# Mutational analysis of a minibinder against a DUF4365 protein

The target is a DUF4365 domain-containing protein from Glutamicibacter sp. BW80, and the sequence used may represent one domain of it. Its binding site combines strand residues, neighbouring loops and a short helical stretch.

Target sequence: MVAVAAQVMRGSPERLSDHKEQLQLGYLRAVVAASGCVFIGEPSIDEGTDVYLKHRRREENGDIKEALLALQLKATATQFDARAEFVTARMSRDRYDEYRSQNPSVPHIAVVMTLPELQENWVSATPDALSIRHCAYWVNLAGAKVSSATNPSFRAPTTNVLDDVALCHIMERIHNGDKP

Starting binder, 73 residues: SREEEIRRLVERMREVLRENGIPADDLLQLLLHLAEDGDEENAETIMRALIGAMGDNSAELEEIAEAFRRAMQ

In silico complex, binder last:
């Protein structure tokens, strides 16, 4: 049943995009923590900046091997749809051209987080769990077609849920010299 | 100054990477920020990734990385 929403001041409307970025980083911080990755530097959702993750693996010879992953996190407002096969977002053409490269200097993925339009629906908490709505999905855009759009669209399959297990698998592939 | 030397070394890295067709502007900007924060461990991670991207042509970048390590200390 719908609970009566608390009447609270949530800040100024012109700051809403800043708050969306923090929600996205919150999702990512939880997944990163649960996967054993760490951020390299302070993460930012700024269009001109990638988020960088590091994962360490101790090799049998005692050496520490590090896998590095870059990602661009985008958001799209949508109603939750359990039957959707893809989610779609846009990025700048500069980012798109970097992420569609087949020989990047650092492996990269693009990430789309779906979130409710209304800020009051972003988070709900009980003593049992914190829920962040809704989910992030990832895609490797290597080899994607050229686009002339200023902000090309891209899509991620909804089978590519970005959770802690998926991130572990991605980093394992990078450790083994494979693409994400 | 140390900051000036670090910026100079990053620009040398950029030139070497560009000559080899490796776009690394975002990584090099990250490297500068890590150096400003004194984050030697992550700076080393980034430098090793850039050196790895150079493959067989890494000698000059390895020399610059060594100078960078010294400048950070």
């Amino acid at each position: 049943m719908v609970a009566v929403a608390a009447q609270v001041m949530r800040g100024s409307p012109e700051r809403l995009s800043d708050h969306k970025e923090q929600l996205q980083l919150g999702y990512l911080r939880a997944v990163v923590a649960a996967s054993g990755c760490v951020f390299i530097g302070e993460p930012s959702i700024d269009e001109g900046t990638d988020v960088y993750l590091k994962h360490r693996r101790r090799e049998e010879n005692g050496d520490i091997k590090e896998a590095l992953l870059a990602l661009q996190l985008k958001a799209t407002a949508t109603q939750f749809d359990a039957r959707a096969e893809f989610v779609t977002a846009r990025m700048s053409r500069d980012r798109y051209d970097e992420y569609r490269s087949q020989n990047p200097s650092v492996p990269h993925i693009a990430v789309v987080m779906t979130l409710p339009e209304l800020q009051e629906n972003w988070v709900s908490a009980t003593p049992d769990a914190l829920s962040i709505r809704h989910c992030a999905y990832w895609v490797n855009l290597a080899g994607a077609k050229v686009s002339s759009a200023t902000n090309p669209s891209f899509r991620a399959p909804t089978t590519n849920v970005l959770d802690d297990v998926a991130l572990c698998h991605i980093m394992e592939r990078i450790h083994n010299g494979d693409k994400p | 100054s140390r900051e000036e030397e670090i910026r100079r070394l990053v620009e040398r890295m950029r030139e070497v990477l560009r000559e080899n067709g490796i776009p690394a502007d975002d990584l090099l900007q990250l490297l500068l920020h890590l150096a400003e924060d004194g984050d030697e461990e992550n700076a080393e991670t980034i430098m090793r990734a850039l050196i790895g991207a150079m493959g067989d042509n890494s000698a000059e970048l390895e020399e610059i990385a060594e100078a960078f390590r010294r400048a950070m200390q």

On the target, the strands contribute D50, Y52, K54, R56, E66 and L68. The loops supply F39 to G41 and N103 to V106, and the helix supplies R95 and E98. The binder faces this surface mainly with helices 2 and 3.

All structures and binding outcomes described here are computed, not measured. Each mutant is compared with the parent sequence, the best design up to that point, which is replaced only when a mutant improves on it. Mutations always refer to the binder.

## L34A

L34, in binder helix 2, packs against target I40. With alanine in its place, predicted binding moves downward. A34 makes no steady contact, and binder N42 also loses its packing on I40, although binder D26 gains contact with target Y52. Reduced cover of the hydrophobic I40 is a plausible cause.

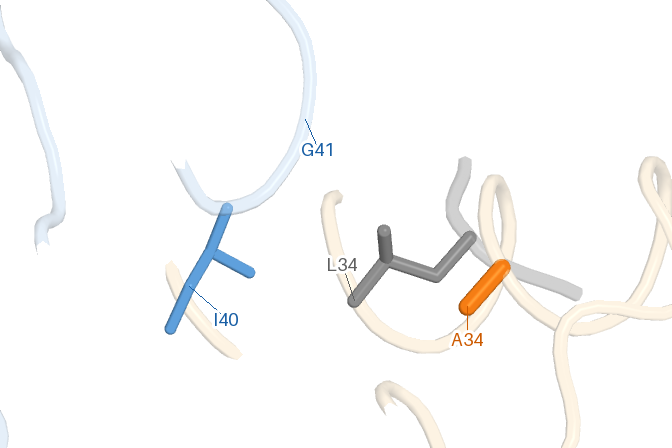
L34A beside target I40 and G41, with the old side chain in gray, the new one in orange and target residues in blue. Dashes in these pictures mark polar contacts in a single prediction; the text counts only contacts that most of the models share.

## E41W

E41, in helix 3, forms salt bridges with target K54 and R56 while lying near the like-charged E66. If it becomes tryptophan, binding is likely to be poorer. The mutant cannot be placed reliably on the target. A bulky, neutral ring cannot pair with the two basic residues, which probably accounts for the decline.

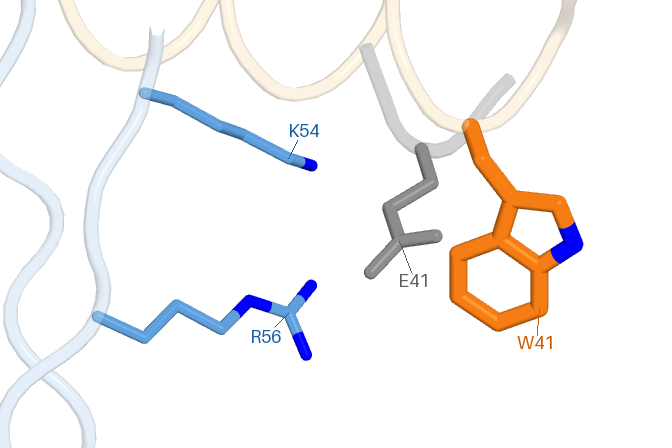
E41W with target K54 and R56.

## A53V

A53, in helix 3, only grazes target S105. Carrying valine here, the binder is predicted to bind as before. V53 does pack against S105, but added contact with a small polar loop residue apparently offers little, and the mutation is not retained.

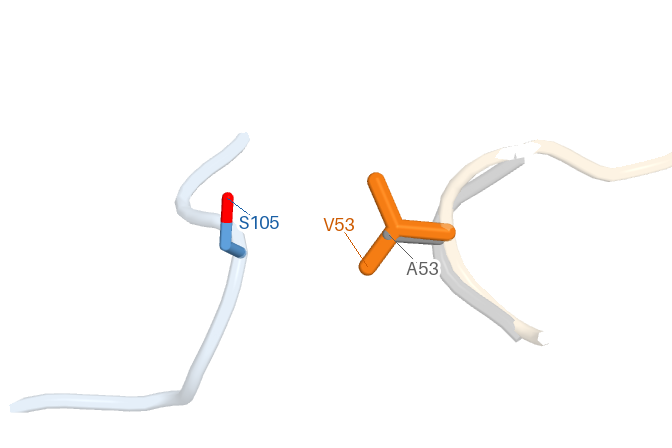
A53V with target S105.

## I22S

I22 lies in a binder loop and also brushes target S105. Changing it to serine seems not to matter for predicted binding. S22 has no persistent target contact, suggesting that the isoleucine contributes little in this background. The parent keeps I22.

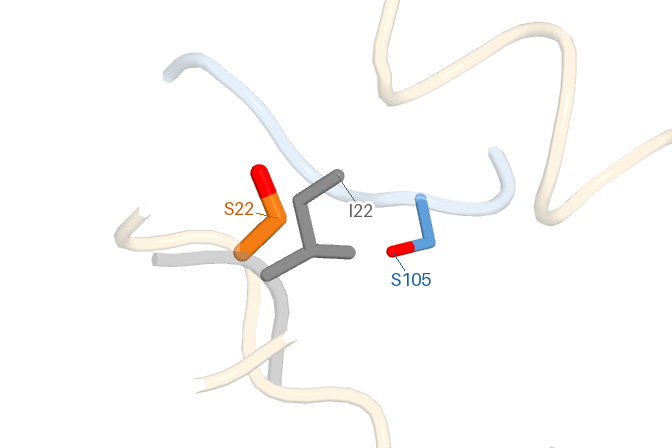
I22S with target S105.

## N42L

N42, in helix 3, both packs on target I40 and hydrogen-bonds to target K54. With leucine, predicted binding goes down sharply, and no dependable binding pose emerges. Leucine is similar in size but cannot accept a hydrogen bond, so the position appears to need polar character as well as packing.

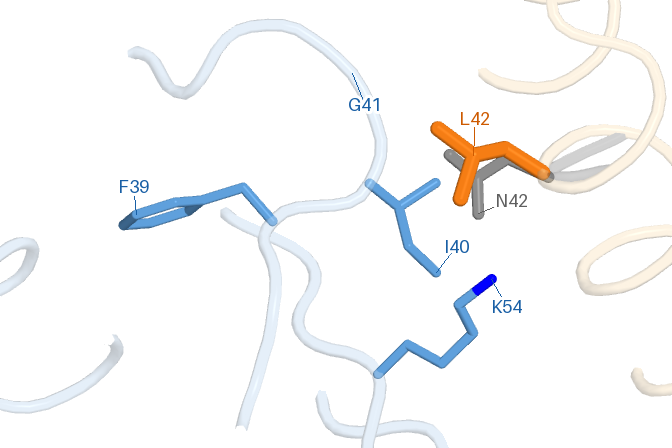
N42L overlaid on the parent's pose, with target F39, I40, G41 and K54.

## N42W

Tryptophan now replaces the same asparagine, which sits between target I40 and K54. The predicted effect on binding is strongly downward, and the model settles on no clear arrangement of the two proteins. The indole lacks the amide oxygen that can accept a bond from lysine, and it may also be too large for the space.

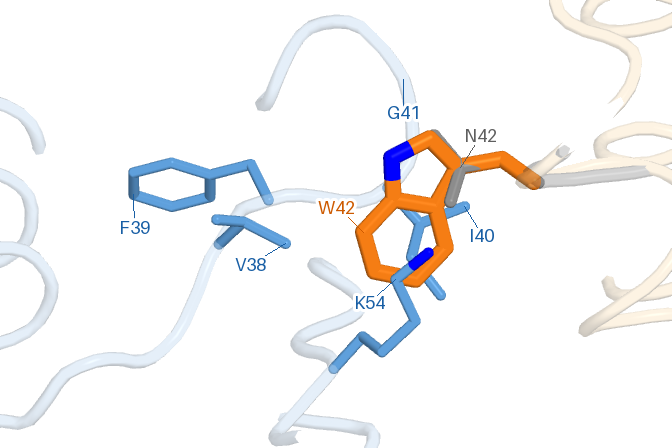
N42W overlaid on the parent's pose, with target V38, F39, I40, G41 and K54.

## L30I/L34F

Both leucines lie in helix 2, where L30 packs on target I40 and Y52, and L34 on I40. If both mutations are made, binding is likely to be much poorer. The mutant's placement is uncertain. Both new residues are hydrophobic, so altered shape is the likelier problem, but their effects cannot be separated.

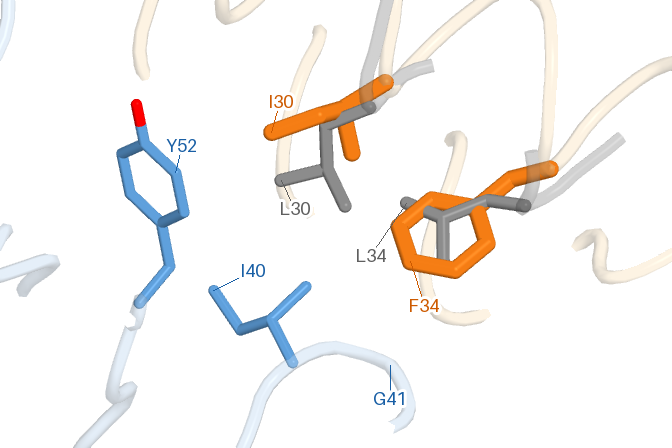
L30I/L34F with target I40, G41 and Y52.

## N42R/A49S

This mutant changes two helix 3 residues: N42, which contacts target I40 and K54, and A49, which lightly touches target L68. The binder is now predicted to bind far less readily, and it lacks a reliable pose. Arginine would bring positive charge close to K54, and serine a hydroxyl close to a leucine. The other N42 mutants make the arginine suspect, although neither mutation is tested alone.

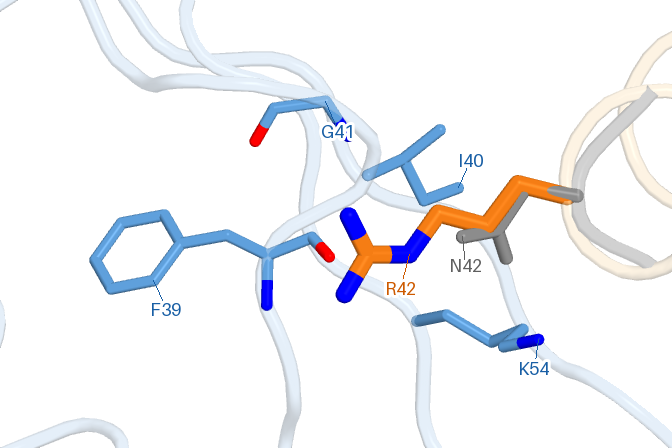
N42R overlaid on the parent's pose, with target F39, I40, G41 and K54.

## L27I

L27, in helix 2, packs against target Y52 and V106. Exchanging it for isoleucine seems to help predicted binding. I27 keeps both contacts, and binder I22 now packs on target S105. The β-branched side chain may fit this hydrophobic patch better and seat the nearby loop more closely. L27I enters the parent sequence.

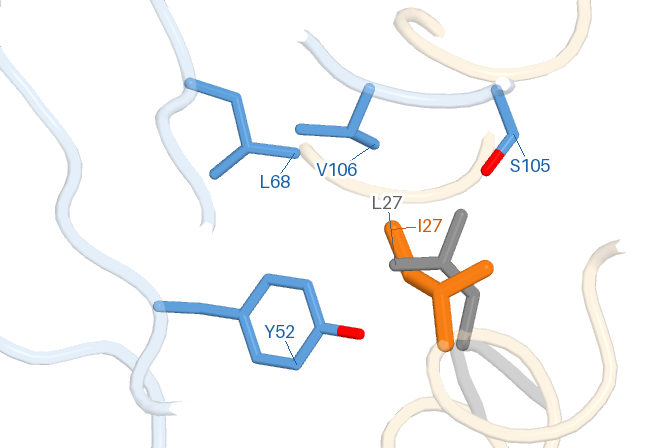
L27I with target Y52, L68, S105 and V106.

## I46L

I46, in helix 3, packs on target I40 in the starting design. With leucine substituted, predicted binding goes down. L46 makes only glancing contact with target I40 and L68. Since the two side chains are isomers, the loss probably reflects where the branch sits.

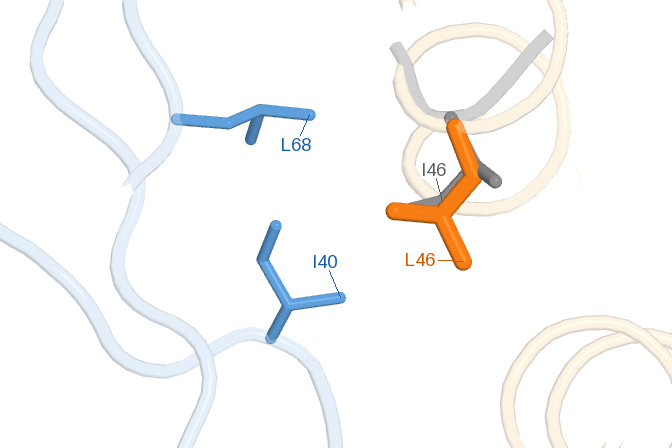
I46L with target I40 and L68.

## I46A

Here the same isoleucine, a partner of target I40, is shortened to alanine. The direction of predicted binding is downward. A46 no longer reaches I40 and only skims target L68. Together with I46L, this suggests that the position needs both the reach and the shape of isoleucine, which the parent retains.

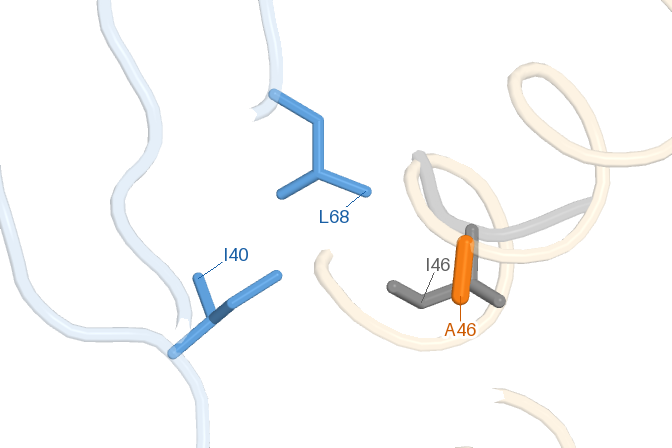
I46A with target I40 and L68.

## D26N/E41D

D26, in helix 2, forms a salt bridge with target R95 but lies close to the acidic target D50. E41 pairs with target K54 and R56, near E66. With both mutations made, binding is likely to be better.

N26 gives up the salt bridge and hydrogen-bonds to D50, while D41 keeps both of its salt bridges and remains near E66. Replacing a repulsion with a hydrogen bond is an attractive explanation, but the shorter acid at 41 may also contribute. Both mutations join L27I in the parent.

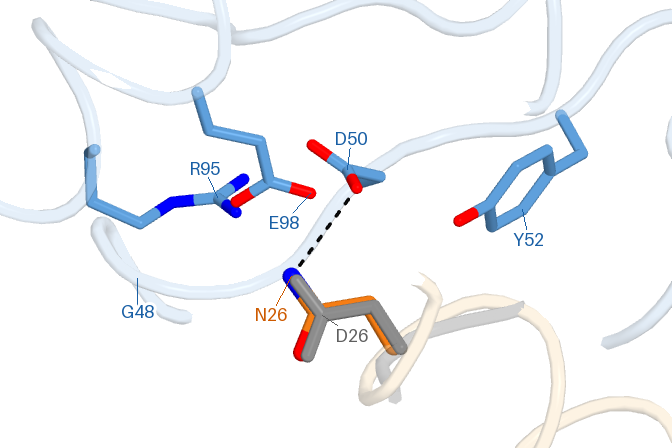
D26N with target G48, D50, Y52, R95 and E98.

## A49G

In the current parent, A49 makes slight contact with target L68 and S105. With glycine, the binder is predicted to bind less readily. The slight contacts persist, but binder T45 stops packing on target K54, and binder D41 moves away from target E66. These shifts do not clearly explain the result; glycine may simply destabilize helix 3.

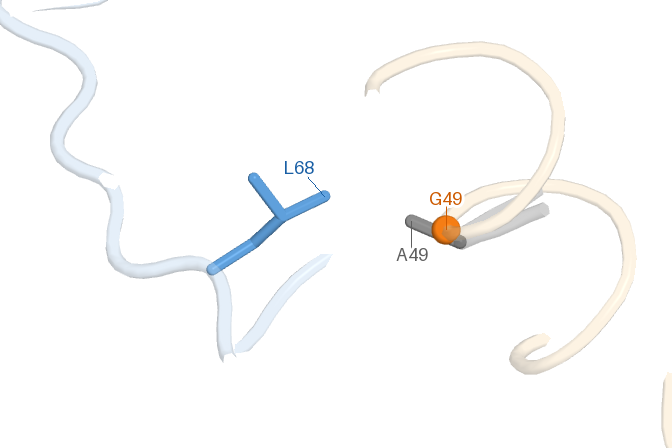
A49G with target L68.

## N42E

Glutamate replaces N42, which still packs on target I40 and bonds to K54. The mutation seems to hurt predicted binding. E42 keeps the packing but not the hydrogen bond, and binder D41 loses both salt bridges. Binder L34 also leaves I40, while binder T45 gains packing on target L68. An acid might seem well suited to K54, but this longer, charged side chain appears to disturb the existing polar network.

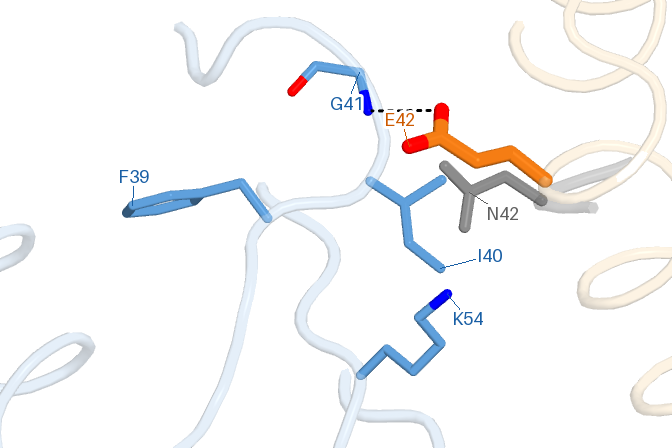
N42E with target F39, I40, G41 and K54.

## I27P

I27 packs on target Y52 and V106, and its backbone hydrogen-bonds to Y52. With proline, predicted binding falls steeply. P27 loses that bond and only brushes target Y52, S105 and V106. Among other shifts, binder D41 loses target R56 and binder T45 leaves target K54; new contacts from binder N26 to target E98 and from T45 to target L68 do not compensate. Proline has no backbone NH and can distort a helix, either of which could unseat the binder.

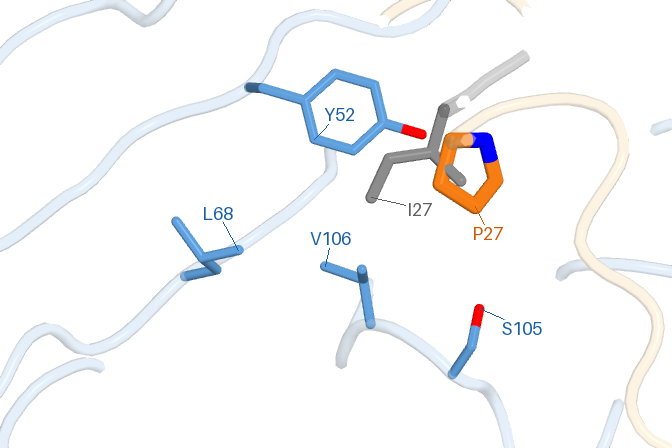
I27P with target Y52, L68, S105 and V106.

## T45S

T45, in helix 3, packs on target K54 and E66 and hydrogen-bonds to E66. With serine, predicted binding moves upward. S45 bonds to both residues, perhaps because removing the methyl group frees the hydroxyl to lie between them. Elsewhere, the backbone of binder G21 bonds to target N103, binder N26 bonds to target R95, and binder I46 packs on target I40, although binder L34 loosens from I40. T45S is carried into the parent.

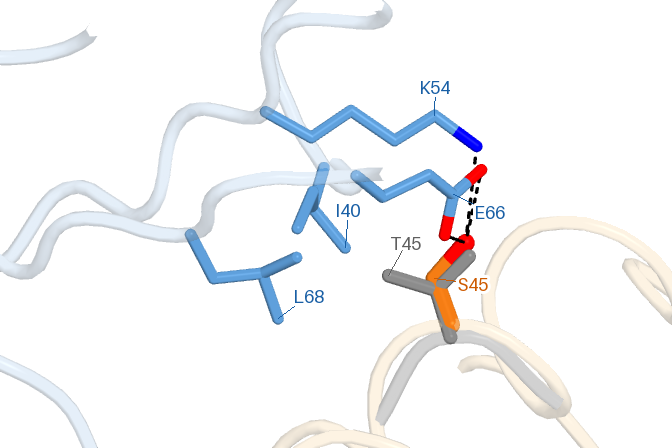
T45S with target I40, K54, E66 and L68.

## I22Q/N42I

Loop residue I22 now packs on target S105, while N42 retains its contacts with target I40 and K54. If both are mutated, binding is likely to be far poorer. No trustworthy pose is obtained. Losing the amide at 42 could suffice, as with N42L, but I22 has gained contact since I22S was tested, so the glutamine may share responsibility.

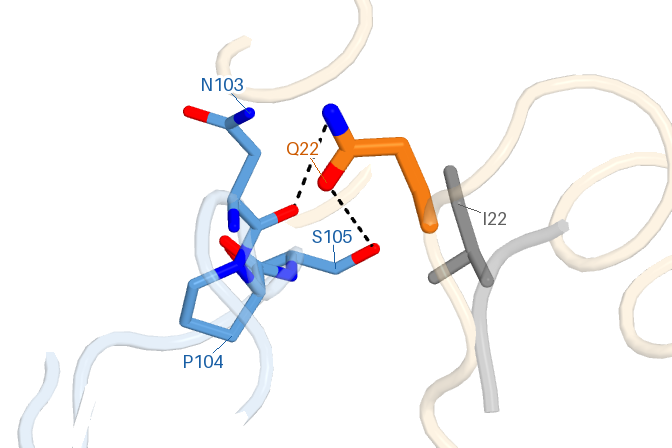
I22Q with target N103, P104 and S105.

## L34K/S45D

L34 now only grazes target I40 and G41, and S45 hydrogen-bonds to target K54 and E66. With these two charges introduced, the binder is predicted to bind much less readily. K34 remains at the margin, and the backbone of binder P23 gains a bond to target S105. D45 forms salt bridges with target K54 and R56, but binder D41 loses both of its own, and D45 lies close to the like-charged E66. The two aspartates may compete for the same partners, although an effect of the lysine cannot be excluded.

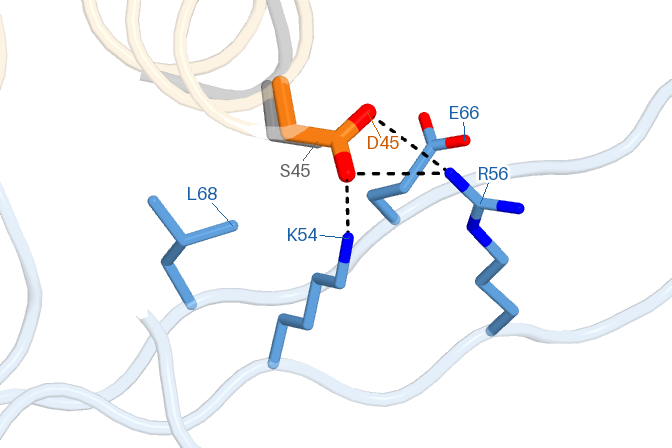
S45D with target K54, R56, E66 and L68.

## The resulting design

The best design carries D26N/L27I/E41D/T45S. It is predicted to bind far better than the starting sequence, and its interface is modelled with confidence.

Final binder: SREEEIRRLVERMREVLRENGIPADNILQLLLHLAEDGDEDNAESIMRALIGAMGDNSAELEEIAEAFRRAMQ

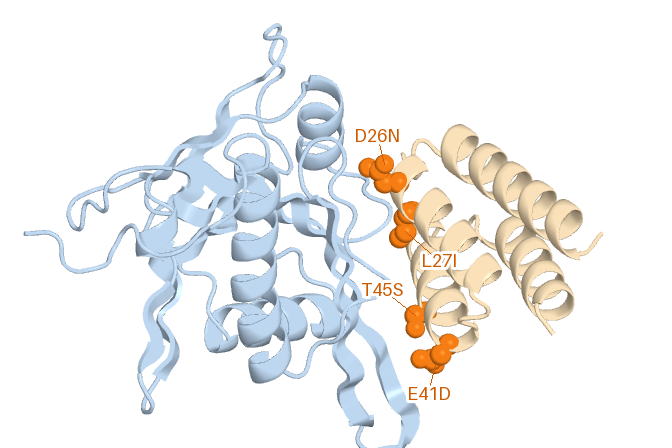
The final complex, with the target in pale blue, the binder in pale orange and the side chains that differ from the start as orange spheres.

## What the target favors

The predictions favor closely fitted aliphatic side chains over target I40, Y52 and V106. Binder position 27 does best with isoleucine, which packs on Y52 and V106 while its backbone bonds to Y52. L30 spans I40 and Y52, and position 46 prefers isoleucine to leucine or alanine against I40. Leucine remains the best residue tested at 34, although its contact is slight in the final model.

Around target K54, R56 and E66, the predictions favor short polar side chains: an acid at binder position 41, asparagine at 42 and serine at 45. N42 appears especially hard to replace, since every mutant that changes it fares worse. At 26, the final design uses a neutral amide beside the mixed charges of target D50, R95 and E98, bonding to the latter two, although its benefit is seen only together with E41D.

Binder G21, I22 and A53 contact the target loop at N103 and S105, but the single mutations at 22 and 53 make little predicted difference in the starting background. The predictions argue against proline at 27, glycine at 49, tryptophan at 41, hydrophobic or charged residues at 42, and probably a second acid close to D41. On this surface, conservative adjustments of shape and charge fare better than added bulk.